User: Late in this binder's second helix, one F presses into a greasy pocket lined by three V and an A of the target. The target is the large ribosomal subunit protein uL6 from Ruegeria pomeroyi, perhaps just one domain of it, and the binder is a 78-residue minibinder.
Target sequence: MSRIGKKPVELPSGVSAAVSGQTIEVKGPKGARSFTATDDVTITVDGNVVSITPRGMSKRARQQWGMSRTMVANLVAGVTEGFKKELEITGVGYRANAQGNTLKLNLGYSHDVDFTVPAGVTVSTPKQTEIVVEGIDQQQVGEVAAKIREWRSPEPYKGKGIRYKGEFIFRKDGKKK
Starting binder sequence: DDDDGVYTVSENRGDNLGRLVDLAMRLLEYIFEDGDEEDEEAEDLYESALDILFEPSSISDKKIAKAIEKSAKFLNSQ

Backbone model:
Amino acid sequence: MSRIGKKPVELPSGVSAAVSGQTIEVKGPKGARSFTATDDVTITVDGNVVSITPRGMSKRARQQWGMSRTMVANLVAGVTEGFKKELEITGVGYRANAQGNTLKLNLGYSHDVDFTVPAGVTVSTPKQTEIVVEGIDQQQVGEVAAKIREWRSPEPYKGKGIRYKGEFIFRKDGKKK
Amino acid sequence: DDDDGVYTVSENRGDNLGRLVDLAMRLLEYIFEDGDEEDEEAEDLYESALDILFEPSSISDKKIAKAIEKSAKFLNSQ
């Protein structure tokens, strides 16, 4: 039998949680987020200990148990450290400038691109060729980063465009000669 | 471009934590979709990822990077 999800979780210092029905809210230094689990699991909080248990022995209950545990871990990481995605711009004359909730992109089009930053995410430009997307919601950070990248996706092999920083694609028998 | 199914390690801690969440989800998917819930290596990798995610402030950047590399290597070999 799998041991996934059997271990109770101690919340780190500065993090608290409260459960109401099937919803757990996690609060930390960077903010608060919540997650609502399906009826396949039970979530309890006793002090700083979070316990997630399946309601039954079915495969679905065990899968939702693991999924719910992973989602709670996602919340904890988000409200403590936060999530980031970093983007790089390559190309002569290509640049980015973040101004409040707007990211201006000069990408060789006939006009500048103004990208509106949604609430819950912070976009900054440490350099005109670097874009940093931050937030406590990993999915939202990823979506915003992807939308920015879509404006000028890079050519293969580091052509001009916007790419994820530090991303090195390395197939086991592919792009290496 | 970055859809080759190979994970790398970032210089940024917040980026790496996000990658680790993604890898944890894929490990869980592997464990339950293949029906091999007793794959001890997959379970160990998953539990290691969650240990980091539940207390990220106490874990070094090097340990996070190593967890990413081990998990990605395992998943790519399947």
That F is F54, and the pocket is the target's V9, V72, A73 and V76. What else holds the two together?

Expert: Mostly charge. On the binder's second helix, D44, E47 and D51 pair with the target's R3, R69 and K7; on its first helix, R13 pairs with the target's E81. Between these, M25 and L28 cover the target's M67. Every structure and every binding effect I describe is a computer's prediction; none has been measured.

User: The starting design is the first parent. Take D2F, L53F and E55K together. D2, in the N-terminal loop, grazes the target's Y164; L53, on helix 2, packs on the target's A73; E55, just past that helix, brushes the target's P12. Should this design go into the affinity-maturation round?

Expert: No; it is predicted to undermine binding badly, so the parent stays. F53 reaches the target's A73 and A77, and P56 now meets the target's P12, but F2 and K55 find no lasting partner. K55 may suffer from swapping an acid for a base near a target rich in K and R, though three changes at once leave the blame open.

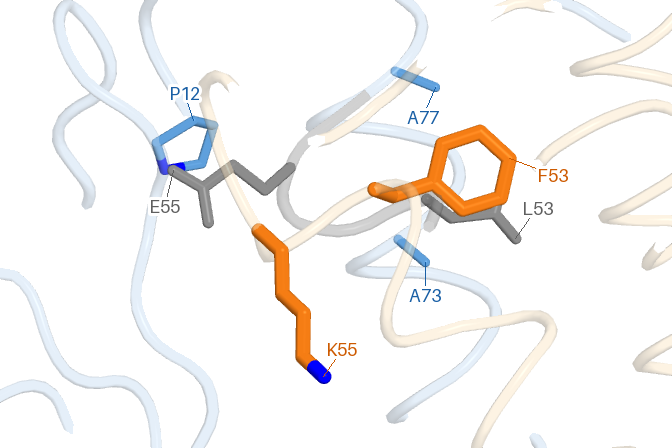
Close-up of L53F and E55K near the target's P12, A73 and A77, with the old side chains gray, the new ones orange and the target's residues blue. Only one of the repeated predictions is pictured each time, with dashes for its possible hydrogen bonds; the description keeps to bonds found in a majority of the models.

User: Next, D1F, D2G and L50P on the same parent. D1 touches nothing, D2 grazes the target's Y164, and L50, in the middle of helix 2, packs on the target's R69. How would they change the binder's engagement with the target?

Expert: They weaken it greatly, by prediction, and the parent is kept. The model can't settle on a placement for this design, so there are no new contacts to read. P fits poorly inside a helix, which makes L50P a likely suspect, but the trio was never separated.

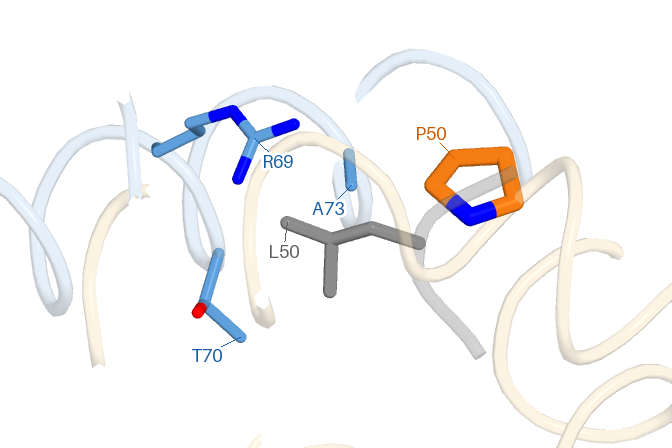
Close-up of L50P laid onto the parent's pose, with the target's R69, T70 and A73.

User: Now a single change, Y46D. Y46, on helix 2, packs on the target's I4 and hydrogen-bonds to the backbone of the target's G66 and to T70. What's the likely effect?

Expert: Likely a large loss in binding, according to the prediction, so the parent is unchanged. No trustworthy pose emerges for D46. Here the change stands alone, so the loss belongs to it. The probable reason is that D is small and charged, and has no aromatic ring to fill the space Y46 occupied.

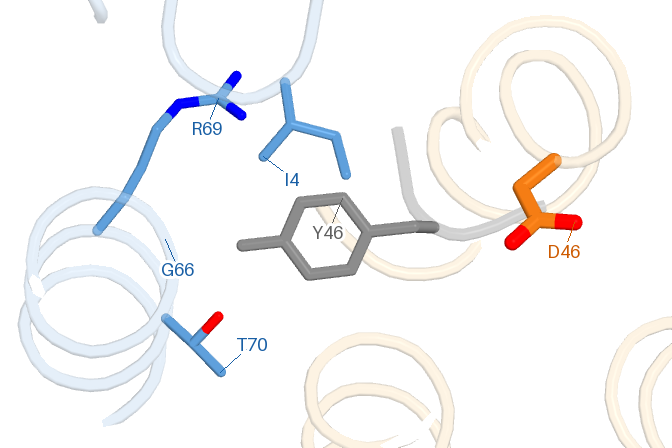
Close-up of Y46D laid onto the parent's pose, with the target's I4, G66, R69 and T70.

User: Over on helix 1, R13 forms a salt bridge with the target's E81. Had R13N been chosen, would the binder have held onto the target more firmly?

Expert: No, far less firmly, the model predicts, and the parent remains. N13 makes no stable contact, the whole pose shifts, and E47 on helix 2 loses its hydrogen bond to the backbone of the target's G5. The inference is simple: N carries no charge, so it can't replace R as a partner for the acidic E81.

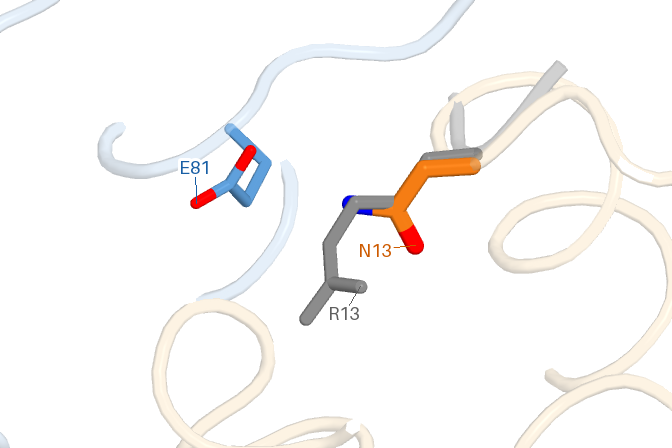
Close-up of R13N beside the target's E81.

User: Then R19W, D51W and F54M together, still on the starting design. R19, on helix 1, sits close to the target's K85, like charge near like. D51, on helix 2, pairs with the target's K7, and F54 fills the pocket we began with. Characterise the binding outcome.

Expert: Severely impaired binding, as predicted, and the parent holds its place. The model offers no reliable pose. W51 can't form the salt bridge D51 made with the target's K7, which probably hurts, but the effects of W19 and M54 can't be told apart from it.

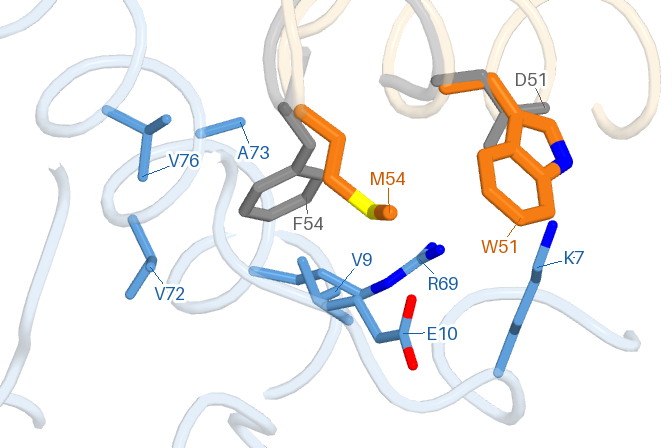
Close-up of D51W and F54M laid onto the parent's pose, with the target's K7, V9, E10, R69, V72, A73 and V76.

User: A different trio on helix 2: E40A, E47M and F54Y. E40 lightly touches the target's R3. E47 hydrogen-bonds to the backbone of the target's G5 and pairs with R69. F54 is in its pocket. Is this variant expected to keep, gain or lose binding?

Expert: It is likely to lose binding, a clear predicted drop, and the parent stands. Y54 keeps the target's V9, V72 and A73, gives up V76, and gains a hydrogen bond to the backbone of the target's R69. A40 touches R3 as lightly as before. M47 packs on the target's I4 but has no charge for R69, a plausible cause, though not an isolated one.

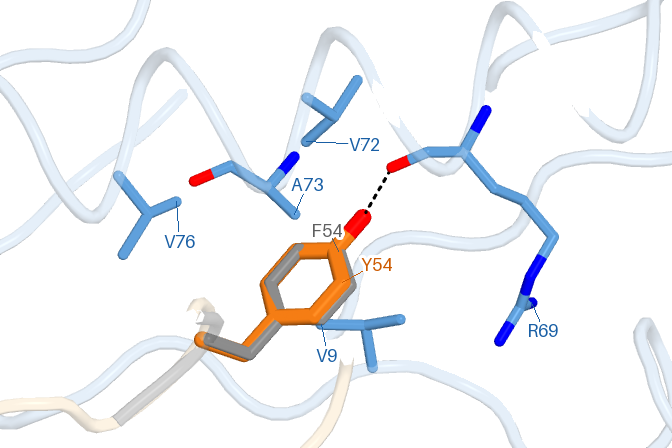
Close-up of F54Y in the pocket formed by the target's V9, R69, V72, A73 and V76.

User: What about R13K, R19W and P56L? R13 has its salt bridge to the target's E81, R19 sits near the target's K85, and P56, in the loop after helix 2, packs on the target's E81. Should this one go into the affinity-maturation round?

Expert: No; a steep loss of binding is predicted, and the parent carries on. Again the model commits to no pose. K13 keeps the positive charge, so charge at 13 alone may not be enough to rescue a design that also carries W19 and L56. Which change does the damage is unknown.

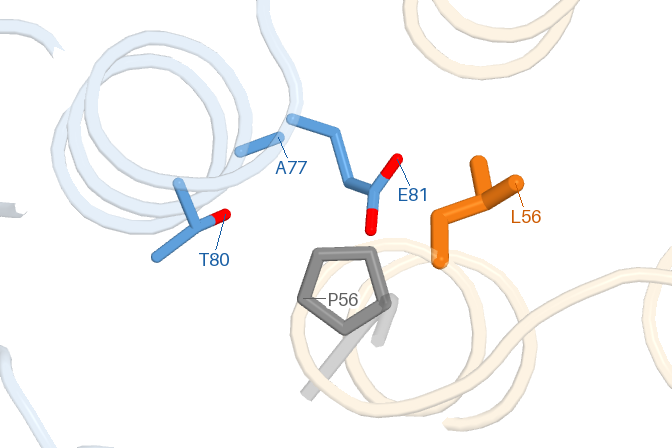
Close-up of P56L laid onto the parent's pose, with the target's A77, T80 and E81.

User: Back to one change: E43F. E43, early in helix 2, hydrogen-bonds to the target's S2 and packs on its I4. How would F there change engagement with the target?

Expert: It strengthens engagement, a clear predicted gain, so the E43F design becomes the new parent. F43 packs on the target's R3. Yet Y46 loses its packing on the target's I4, and E47 its bond to the backbone of G5, so counting contacts doesn't explain the gain. The flat ring against R3 may help.

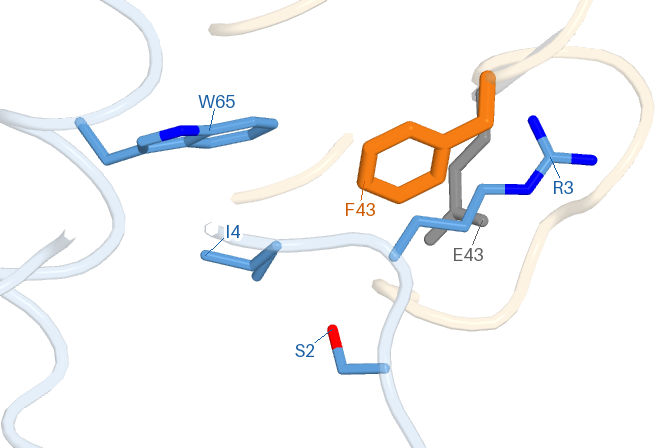
Close-up of E43F near the target's S2, R3, I4 and W65.

User: On that new parent, try E11D, G18E and E40D. E11, in the N-terminal loop, touches nothing. G18, on helix 1, gives a backbone hydrogen bond to the target's Q138. E40, on helix 2, now pairs with the target's R3. What's the likely effect?

Expert: Likely a large loss in binding, on the model's prediction, so the E43F design remains the parent. On paper little is missing: E18 hydrogen-bonds to and packs on the target's Q138, D40 still pairs with R3, and D11 is as idle as E11. The contacts don't explain the drop. A bulky, charged side chain in place of G18 is a suspect, no more.

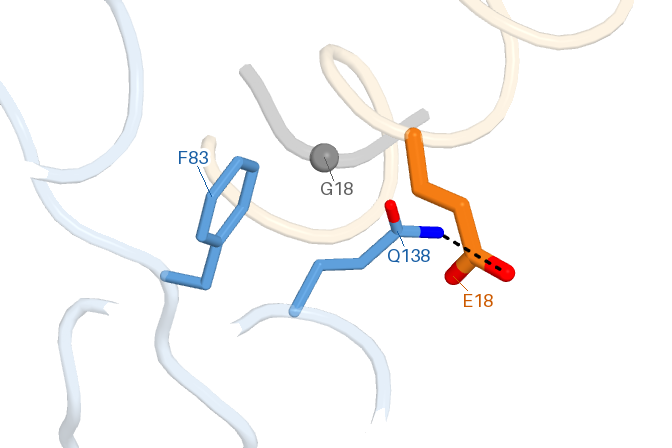
Close-up of G18E near the target's F83 and Q138.

User: And F43Y, at the position just changed, where F43 packs on the target's R3? Would the binder hold on more firmly?

Expert: No, about as firmly as before, by prediction, and F43 stays in the parent. Y43 only skims the target's R3 and I4. Since the looser touch costs nothing, close packing on R3 may matter less than simply having an aromatic residue here.

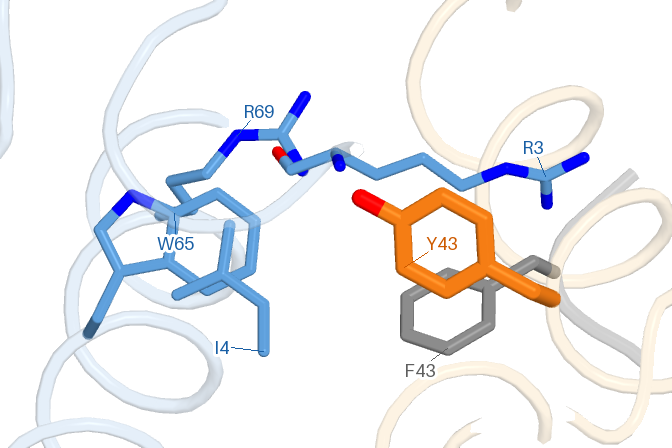
Close-up of F43Y near the target's R3, I4, W65 and R69.

User: Now G14Q, E55H and E69R. G14, at the start of helix 1, lightly touches the target's G82, F83 and K84. E55, after helix 2, and E69, on helix 3, have no lasting contact. Characterise the binding outcome.

Expert: Improved binding, a clear gain in the prediction, and this design becomes the parent. Q14 hydrogen-bonds to the backbone of the target's E81 and packs on G82, F83 and K84. H55 hydrogen-bonds to the backbone of the target's E10 and packs on P12. R69 touches nothing, and D15 loses a backbone bond to the target's K84. Longer polar side chains at 14 and 55 probably reach what G and E did not, but the three share the credit.

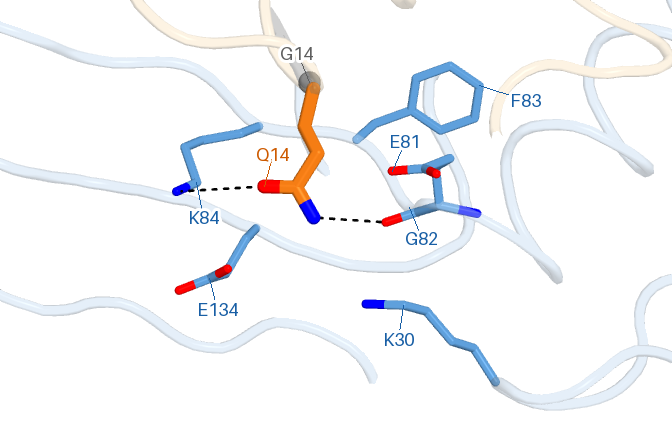
Close-up of G14Q near the target's K30, E81, G82, F83, K84 and E134.

User: With those three and F43 in place, consider Y7F. Y7, in the N-terminal loop, has no steady contact with the target. Would this variant keep, gain or lose binding?

Expert: It is likely to keep it; the prediction shows no real change, and the parent stays. F7 doesn't meet the target either, so losing the hydroxyl has no visible consequence at the interface.

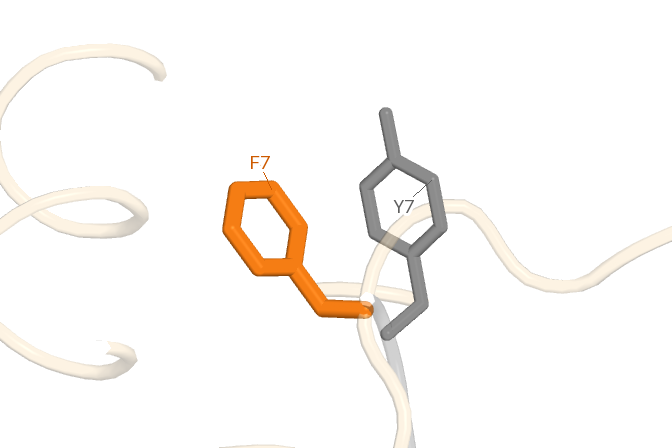
Close-up of Y7F, with no target residue close enough to be drawn.

User: D22, on helix 1, hydrogen-bonds to the target's Q138. Should D22N go into the affinity-maturation round?

Expert: Optional; binding is predicted to be unaffected, and the parent keeps D22. N22 makes the same hydrogen bond to Q138. That neutral partner probably doesn't need a charge opposite it.

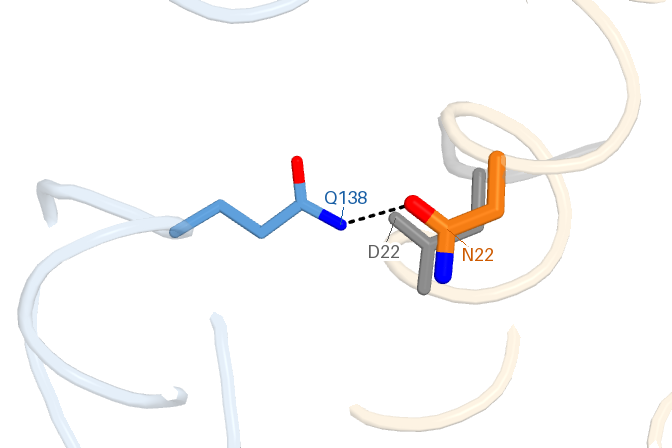
Close-up of D22N beside the target's Q138.

User: Suppose D22N comes with V6T and N76L. V6, in the N-terminal loop, and N76, at the end of helix 3, have no steady target contact. How would engagement change?

Expert: It is left unchanged, the model predicts, and so is the parent. N22 again bonds to the target's Q138, while T6 and L76 stay clear of the target. With the one working contact preserved, a level result is reasonable.

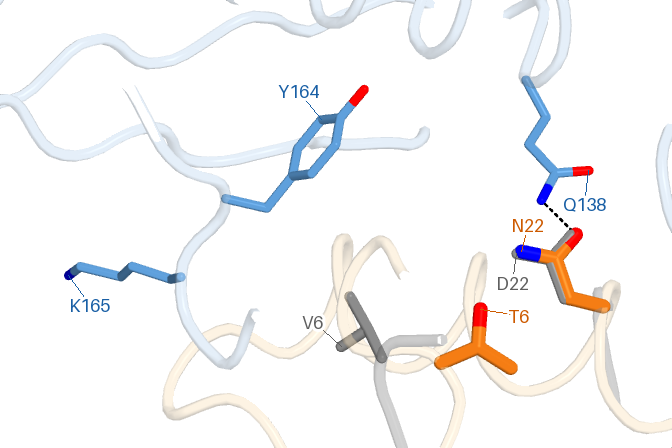
Close-up of V6T and D22N, with the target's Q138, Y164 and K165.

User: Next, D22E, E37D and L50F. D22 bonds to the target's Q138, E37, in the loop between helices 1 and 2, packs on and pairs with the target's R62, and L50 packs on the target's R69. What's the likely effect?

Expert: Likely no real change in binding, as predicted, so the parent holds. E22 pairs with the target's K85 instead, and F50 spreads over the target's V9, R69 and A73, while F54 adds E10 and L11. Against that, D37 barely reaches R62, and backbone bonds from G18 to Q138 and F32 to K59 disappear, as does Y46's bond to G66. Gains and losses may simply offset.

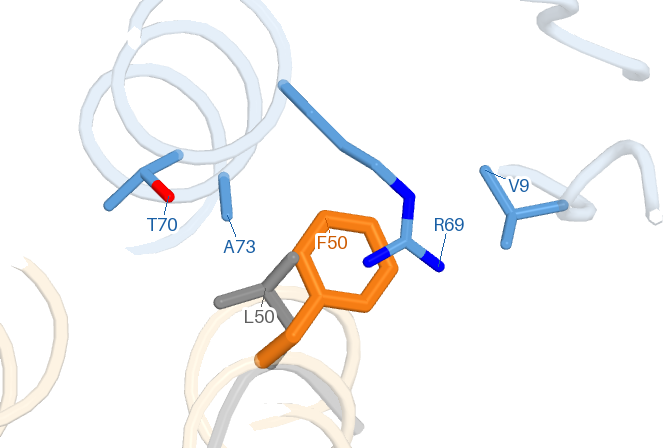
Close-up of L50F near the target's V9, R69, T70 and A73.

User: And V6T on its own, with V6 touching nothing? Would the hold be firmer?

Expert: No, about as firm as before, by prediction; the parent is kept. T6 makes no steady contact either, so a small switch in polarity there probably goes unnoticed by the target.

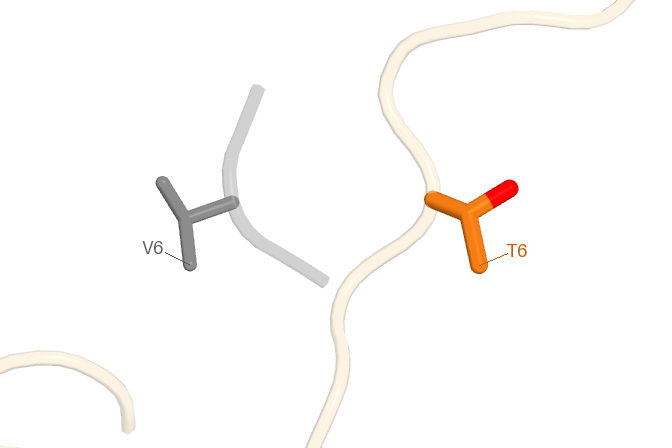
Close-up of V6T, with the old binder laid onto the new pose and no target residue close enough to be drawn.

User: Then N76L alone, where N76 has no steady contact. Characterise the binding outcome.

Expert: Unchanged binding, the prediction says, and the parent keeps N76. This time L76 does pack on the target's I169 and R171, Q14 gains a backbone bond to K84, and D15 packs on K84 and bonds to the backbone of E86. Why these extra contacts bring no predicted gain isn't clear from the pose.

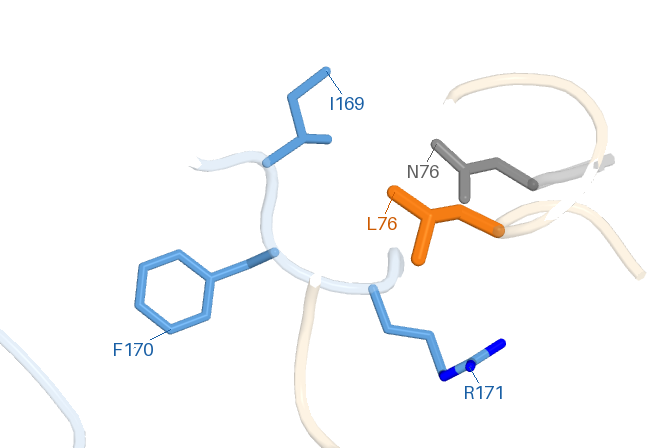
Close-up of N76L near the target's I169, F170 and R171.

User: Which design stands best at the end?

Expert: The one with G14Q, E43F, E55H and E69R, predicted to bind better than the starting design.
Final binder sequence: DDDDGVYTVSENRQDNLGRLVDLAMRLLEYIFEDGDEEDEEAFDLYESALDILFHPSSISDKKIAKAIRKSAKFLNSQ

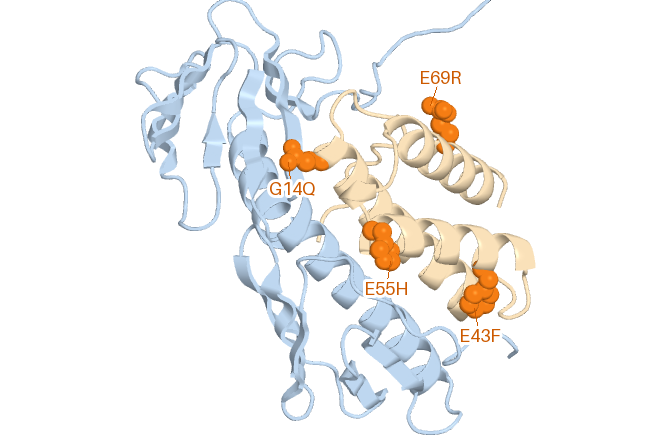
The whole final complex, with the target pale blue, the binder pale orange and the side chains that differ from the start shown as orange spheres.

User: So what does this target want from a binder?

Expert: The predictions favor acids on helix 2 facing the target's basic patch: E40 and D44 toward R3, E47 toward K7 and R69, D51 toward K7. Designs that lost the acid at 47 or 51 fared worse, though always with other changes. At 13 the need is reversed: R pairs with the target's E81, and N alone is predicted to cost a great deal.

Between the charges, the target wants greasy bulk. F54 fills the V9, V72, A73 and V76 pocket, with M25, L28 and L53 alongside; M or Y at 54 appeared only in losing groups. Y46 should stay large and aromatic, since D alone is predicted to be ruinous. Position 43 favors an aromatic, F or Y. Q14 and H55 look useful, but they were only tested together, with R69.

Avoid P within helix 2, and be wary of W at 19 and of a large side chain at 18, though none of these was tested alone. Positions 6, 7 and 76 tolerate the swaps tried, and 22 accepts N, so the predictions give little reason to spend effort there.